# Tuning a nanobody against a Robiginitalea response regulator

The starting design is a nanobody that sits on a mostly helical face of its target, a response regulator from Robiginitalea. Every structure and outcome here is a computer prediction, with nothing measured in the lab.

Target: MISPAKPTQDNPPSPPRSILLVDDDEMSLFVNRVVVRRTFPDATVSQLLSAGDALEQLLDPGKTLPDLLIMDVNMPVMDAWDFMEALSGAERDLSGMKLYFLTAEVQPSDQARIEKYDLQDAMRVKPLSEAMLAEMVH

Starting nanobody: QVQLVESGGGLVRPGGSLRLSCAASGSSFRFDLMGWYRQAPGKQRELVARILGNGEPGYADSVKGRFTISRDNAKNAVYLQMNSLKPEDTAVYYCNATTRENPDDEYWGQGTQVTVSS

Predicted starting complex, target first:
Amino acid sequence: MISPAKPTQDNPPSPPRSILLVDDDEMSLFVNRVVVRRTFPDATVSQLLSAGDALEQLLDPGKTLPDLLIMDVNMPVMDAWDFMEALSGAERDLSGMKLYFLTAEVQPSDQARIEKYDLQDAMRVKPLSEAMLAEMVH
Amino acid sequence: QVQLVESGGGLVRPGGSLRLSCAASGSSFRFDLMGWYRQAPGKQRELVARILGNGEPGYADSVKGRFTISRDNAKNAVYLQMNSLKPEDTAVYYCNATTRENPDDEYWGQGTQVTVSS
Repeated sequence: MISPAKPTQDNPPSPPRSILLVDDDEMSLFVNRVVVRRTFPDATVSQLLSAGDALEQLLDPGKTLPDLLIMDVNMPVMDAWDFMEALSGAERDLSGMKLYFLTAEVQPSDQARIEKYDLQDAMRVKPLSEAMLAEMVH
Repeated sequence: QVQLVESGGGLVRPGGSLRLSCAASGSSFRFDLMGWYRQAPGKQRELVARILGNGEPGYADSVKGRFTISRDNAKNAVYLQMNSLKPEDTAVYYCNATTRENPDDEYWGQGTQVTVSS
């Protein structure tokens, strides 16, 4: 089960050791990696070009889960909602992973799906920033 | 040696405008990512705006509609037009640039002070 993390100012932040970025646009991955590396210089950052590849990796019990997954909402073939539907049917325990979605704009048409998957606190509007990353790990 | 040099900061009243410029010297290559960051006393540095080599901009929510980023690839320069300035825009503004070839080698300018005060 994946739960979006709520920001809390009571707990000291623990920097993530592993971060997975998922976006079908190589330039977006480049930009986001720059910001992530600046914010968490000791973290291992991995990149994937599709939600399907991400899903395959997450559901492989032989592979370690990232501490933080940041995924673009709009991707071809499998978008964020298709990804969430597939995860909801999965048997692997994903509770050690924090999941966030990046979008250019939260559309009114997305609201029902945000509510369905309880993603109100997991949505972020581009561009990715250092402040945003700090909130994700609280 | 690559240097980023900012200019155009200063003191302005609320509602006023400033235009920041940043030029890169010592390099013949084009940056794939250029941007402006700001840091107010006691706060973390934050993104203001960034622009890709193809001209695609991105803005922090706090400046959308008020600030416009642009670039001149021939001059290896980036600009920030800041309109409708507010006291909360007061900060040191830094130019930043990176290439896809060496994404861990970021370049930063020395900063230019912007003060918005009555």

Numbering runs sequentially along each chain, without an antibody scheme. The nanobody's three binding loops, the CDRs, gather around a hydrophobic patch made of the target's M27, F30, V31 and V34. Around it, CDR3 forms salt bridges to the target's E26, R33, R37 and R38, while the framework reaches the target's R38, P127 and E130.

Each round mutates the incumbent, the best nanobody so far, and only a predicted improvement is carried forward.

## Round 1

The binder's D104 forms salt bridges with the target's R33 and R37. Is D to F at position 104 worth making?

Probably not: predicted binding falls steeply, and no reliable pose emerges. Phenylalanine cannot supply the negative charge that likely holds this part of CDR3 against the arginines.

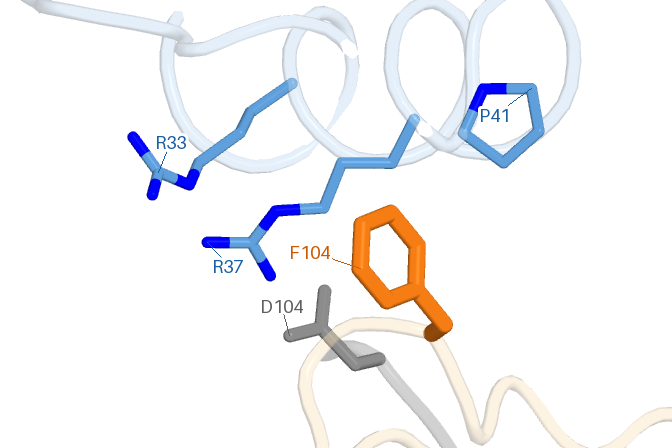
D to F at position 104, with the old side chain gray, the new one orange, and the target's R33, R37 and P41 blue. Here and below, any dashes link polar atoms that lie close in one sampled model; only those that persist from model to model count as bonds in the text.

## Round 2

The binder's D32, T98, R100 and P103 all touch the target's F30, and R100 also meets its E26 and M27. Is binding up, down or flat after D to M at position 32, T to M at 98, R to K at 100 and P to F at 103?

Far down, in the prediction, with the nanobody's placement uncertain. Bulkier side chains may crowd F30, but no single mutation can be blamed.

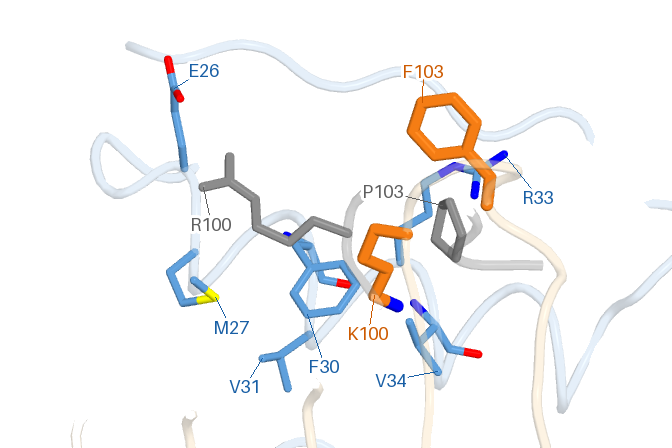
P to F at position 103 and R to K at 100, overlaid on the earlier pose near the target's E26, M27 and F30.

## Round 3

The binder's R100 pairs with the target's E26 and lies against its M27 and F30. Would R to P at position 100 disrupt binding?

Yes, the predicted disruption is severe, leaving no convincing pose. Proline lacks arginine's charge and reach, and may also distort CDR3.

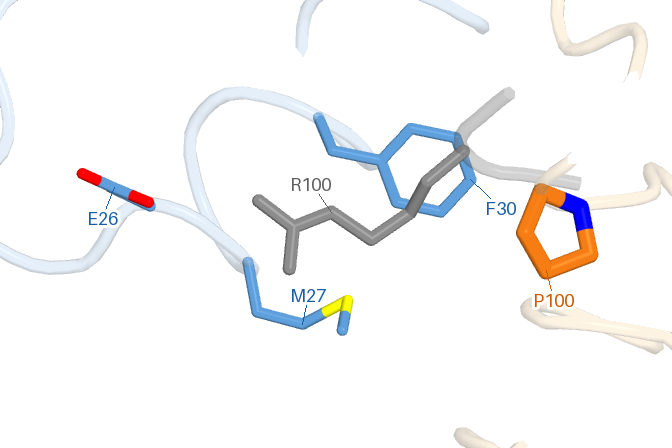
R to P at position 100, laid onto the earlier pose beside the target's E26, M27 and F30.

## Round 4

In CDR2, L52 rests against the target's M27. With L to S at position 52, does the nanobody hold on as well?

No, it is predicted to hold far less well, and its placement becomes unclear. Small, polar serine probably cannot cover the methionine as leucine does.

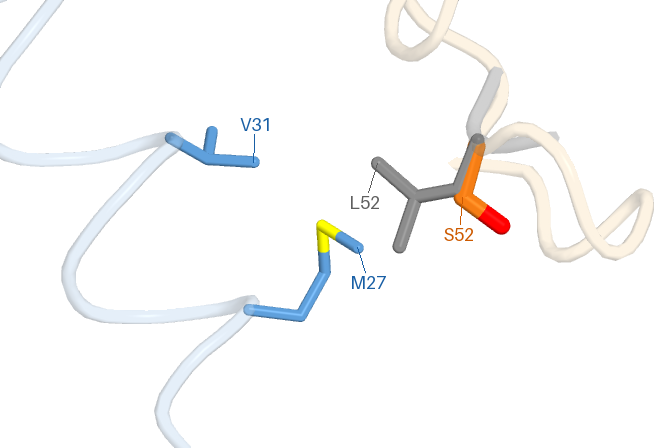
L to S at position 52, overlaid on the earlier pose by the target's M27 and V31.

## Round 5

In CDR3, T98 sits against the target's F30 and V34. How does T to V at position 98 fare against the incumbent?

It fares better in the prediction and becomes the incumbent. V98 keeps both contacts, though the binder's E106 loses touch with V34. Valine resembles threonine with a methyl replacing the hydroxyl, which likely suits these nonpolar neighbors.

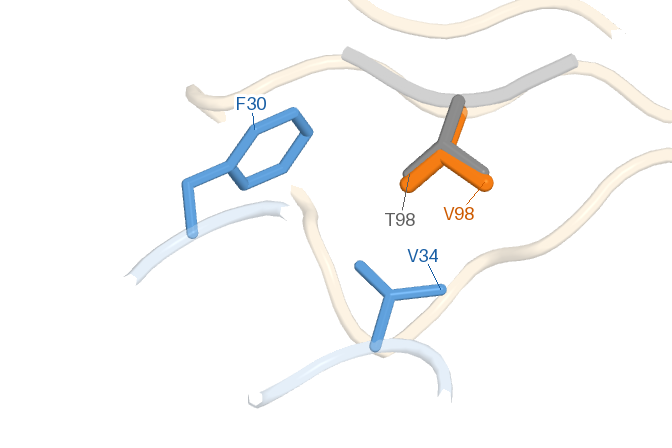
T to V at position 98, with the target's F30 and V34.

## Round 6

E101, in CDR3, has no lasting contact with the target. Is E to K at position 101 worthwhile?

Probably not, since binding is predicted to fall. The new lysine only grazes the target's R33. Reversing the charge near this arginine-rich stretch may introduce repulsion.

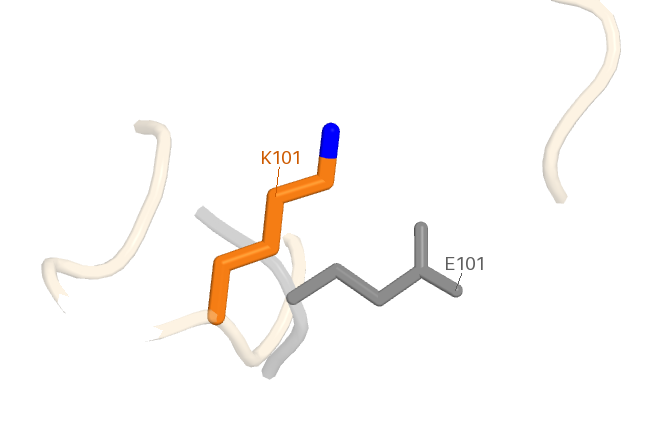
E to K at position 101, with no target residue near enough to draw.

## Round 7

The binder's G53 and E56 make no steady contact, while its R100 and E106 pair with the target's E26 and R38, respectively. Which way does binding go after G to L at position 53, E to K at 56, R to A at 100 and E to D at 106?

Sharply down, by prediction, with no dependable pose. Losing R100 is a plausible cause, although this round does not isolate it.

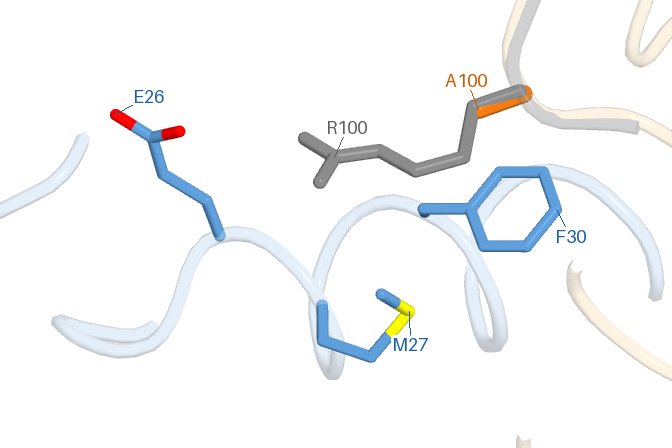
R to A at position 100, placed on the earlier pose with the target's E26, M27 and F30.

## Round 8

The binder's E56 has no steady partner, G58 and T99 just brush the target's P127 and F30, respectively, and E106 pairs with the target's R38. Would E to K at position 56, G to E at 58, T to L at 99 and E to D at 106 disrupt binding?

No, predicted binding improves, and all four join V98 in the incumbent. E58 now lies against P127, and D106 keeps the R38 salt bridge. K56 remains free, and L99 still only brushes F30.

Elsewhere, the binder's Y37 gains a hydrogen bond to the target's E130 and the binder's R50 settles against V31 in the target's patch, while the binder's L33 leaves the target's V34. A broader footprint may explain the gain, but the credit belongs to the set.

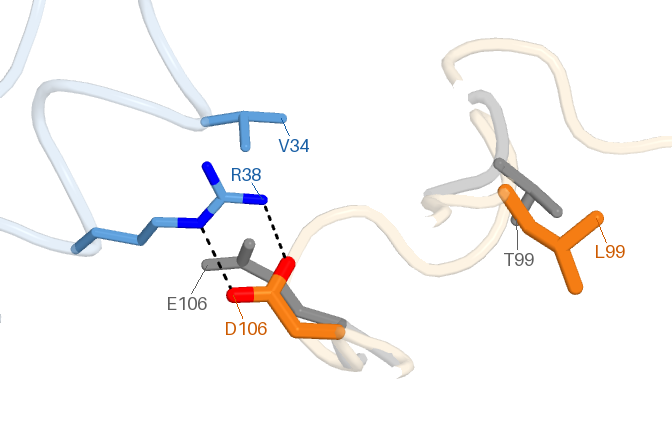
E to D at position 106 and T to L at 99, with the target's V34 and R38.

## Round 9

The binder's new E58 leans on the target's P127. After E to D at position 58, is the grip as good as before?

No, the predicted grip is much weaker. Aspartate keeps the charge and still touches P127, so the contacts do not explain the loss.

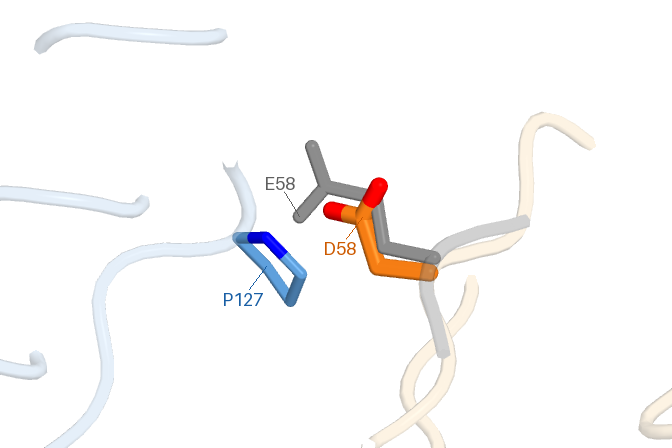
E to D at position 58, beside the target's P127.

## Round 10

The binder's D32, L33, L52 and R100 together cover the target's M27, F30 and V31, with R100 also bridging to its E26. How does a variant fare with D to A at position 32, L to Y at 33, L to K at 52 and R to Y at 100?

Far worse, computationally, and without a trustworthy pose. Removing a salt bridge, adding bulk and putting a charge on the hydrophobic patch could each contribute.

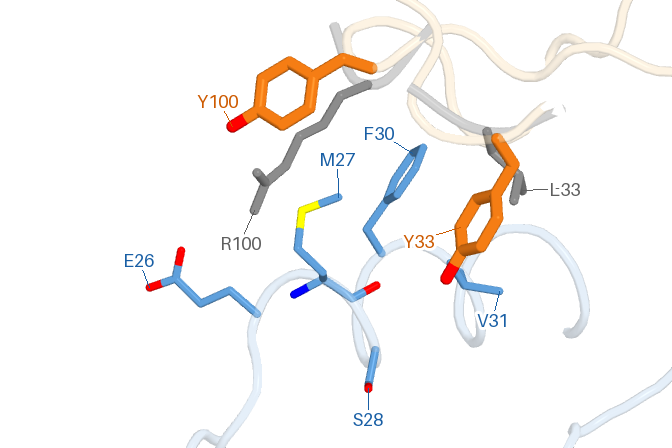
R to Y at position 100 and L to Y at 33, overlaid on the earlier pose near the target's E26, M27, F30 and V31.

## Round 11

The binder's K56 is free, E58 touches the target's P127, V98 meets the target's F30 and V34, and L99 skims F30. Is it worth combining K to E at position 56, E to D at 58, V to T at 98 and L to T at 99?

Probably not, as weaker binding is expected. Those contacts persist, and T98 gains a hydrogen bond to the target's R38 while the binder's N96 loses its own. The binder's L52 also slips off the target's V31. Earlier rounds make D58 and T98 suspects, though the loss is milder than with D58 alone, suggesting that context matters.

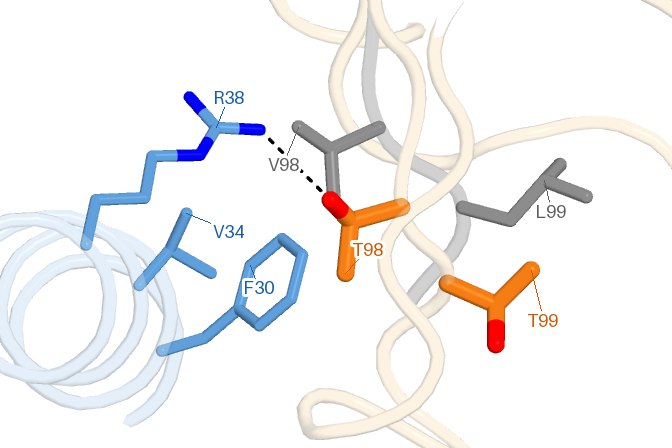
V to T at position 98 and L to T at 99, with the target's F30, V34 and R38.

## Round 12

The binder's Y59 and L99 lightly touch the target's P127 and F30, while D104 and D106 pair with the target's R37 and R38. Does binding rise, fall or stay flat with Y to V at position 59, L to I at 99, D to V at 104 and D to N at 106?

It is predicted to fall heavily, with no clear pose. Neutralizing both acids is the likeliest reason.

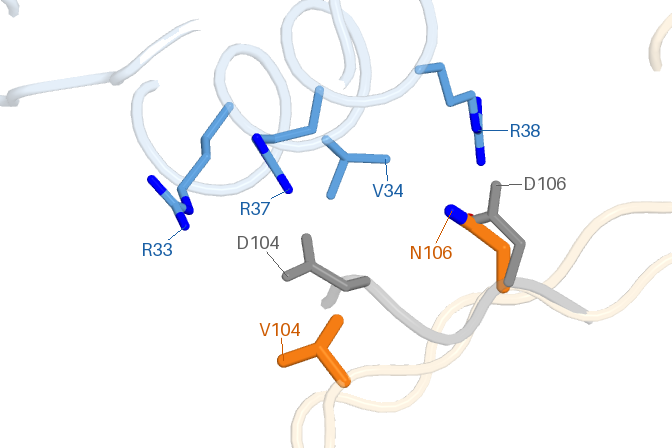
D to V at position 104 and D to N at 106, laid onto the earlier pose by the target's R33, R37 and R38.

## Round 13

The binder's D106 forms a salt bridge with the target's R38. Would D to N at position 106 disrupt binding on its own?

Yes, modelled binding suffers badly, and the pose becomes unreliable. Asparagine is nearly the same size as aspartate but neutral, which points to charge as the important feature.

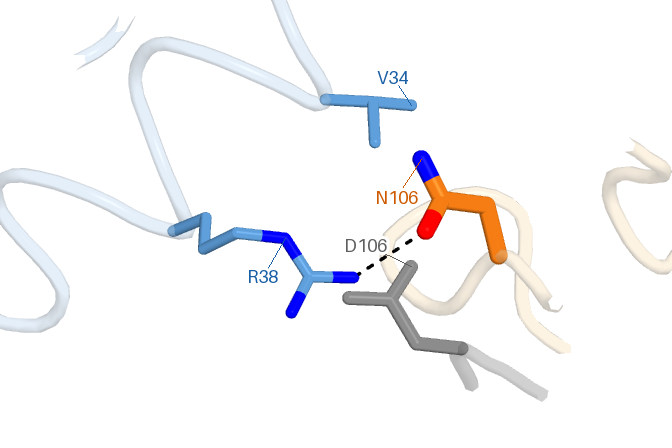
D to N at position 106, with the target's V34 and R38.

## Round 14

The binder's R50 meets the target's V31 and L128, Y59 grazes the target's P127, and R100 and D106 pair with the target's E26 and R38. Does the nanobody hold on as well with R to T at position 50, Y to G at 59, R to L at 100 and D to V at 106?

No, its computed hold is far weaker, with no credible placement. Losing several polar anchors at once is a likely explanation.

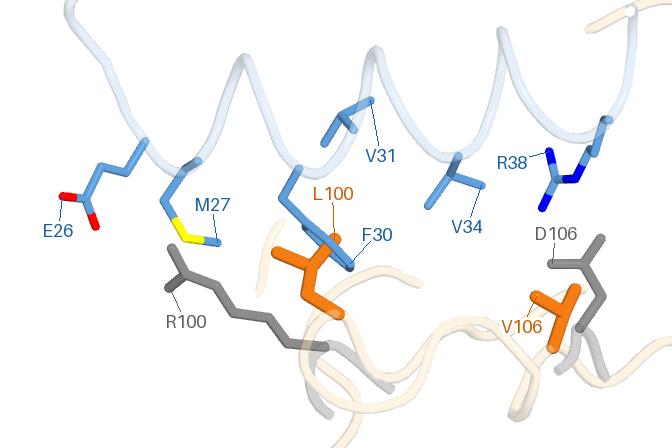
R to L at position 100 and D to V at 106, overlaid on the earlier pose near the target's E26, F30, V34 and R38.

## Round 15

In the current incumbent, R100 pairs with the target's E26 and rests on its F30. How does R to P at position 100 fare in this newer background?

Far worse again, the prediction says. Proline makes no steady contact, and the binder's L33 and V98 both lose F30. That suggests R100 also helps seat its neighbors.

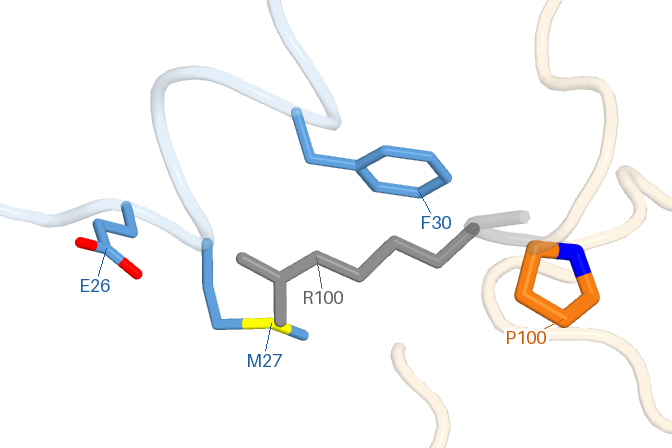
R to P at position 100, with the target's E26, M27 and F30.

## Round 16

In CDR2, R50 lies against the target's V31 and hydrogen-bonds to the backbone of its L128. Is R to L at position 50 a good trade?

Probably not: predicted binding drops a long way, and no firm pose remains. Leucine could offer nonpolar contact, but its side chain cannot make the hydrogen bond, which may be the costly loss.

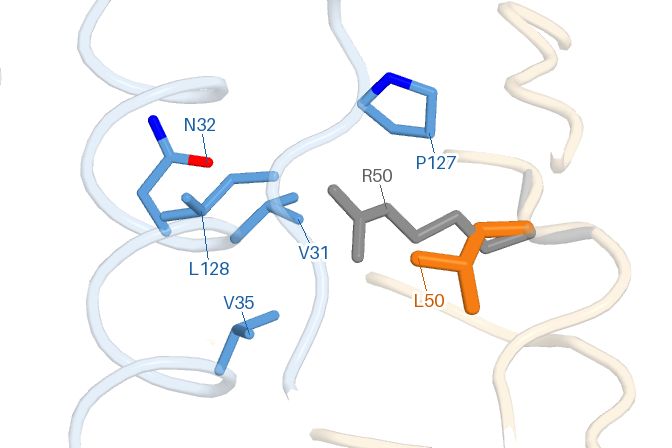
R to L at position 50, placed on the earlier pose near the target's V31, P127 and L128.

## Round 17

Y59, in CDR2, only skims the target's P127. Is binding up, down or flat after Y to Q at position 59?

About flat in the prediction, so the incumbent stays. Glutamine makes the same glancing contact, suggesting that the aromatic ring adds little.

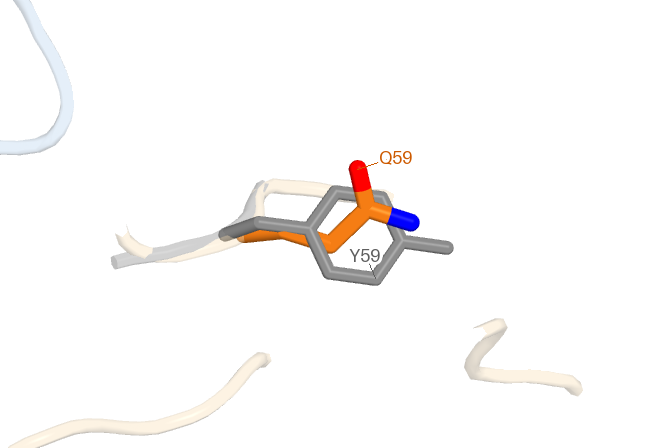
Y to Q at position 59, with no target residue close enough to show.

## What this target wants

The best design carries T to V at position 98 from round 5, plus E to K at 56, G to E at 58, T to L at 99 and E to D at 106 from round 8. It is predicted to bind far better than the start, with moderate confidence in the modelled interface.

Final nanobody: QVQLVESGGGLVRPGGSLRLSCAASGSSFRFDLMGWYRQAPGKQRELVARILGNGKPEYADSVKGRFTISRDNAKNAVYLQMNSLKPEDTAVYYCNAVLRENPDDDYWGQGTQVTVSS

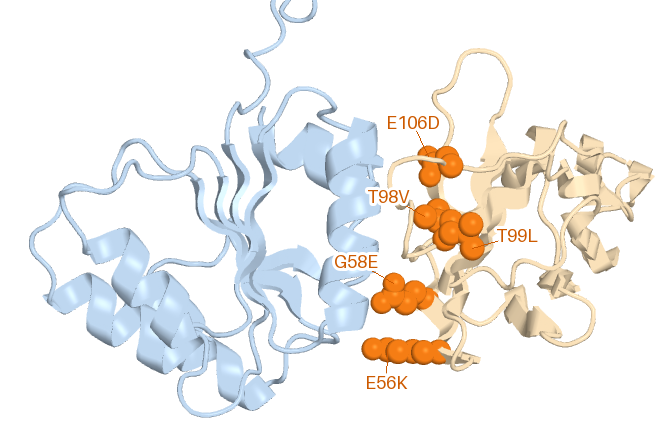
The final complex, with the target pale blue, the binder pale orange and the mutated side chains as orange spheres.

The predictions favor a nonpolar center, with the binder's L33, L52 and V98 covering the target's M27, F30, V31 and V34. Around it, they favor complementary charges: arginine at binder position 100 for the target's E26, and acids at 104 and 106 for its R37 and R38. Toward the target's P127 and L128, they prefer glutamate to aspartate at binder position 58 and arginine to leucine at 50, while 59 tolerates glutamine. The framework adds support, with Y37 hydrogen-bonding to the target's R38 and E130.

They disfavor neutralizing the binder's acids at 104 or 106, and placing proline at 100, serine at 52 or lysine at 101. Every variant lacking R100 is predicted to bind much worse, although only proline is tested there alone.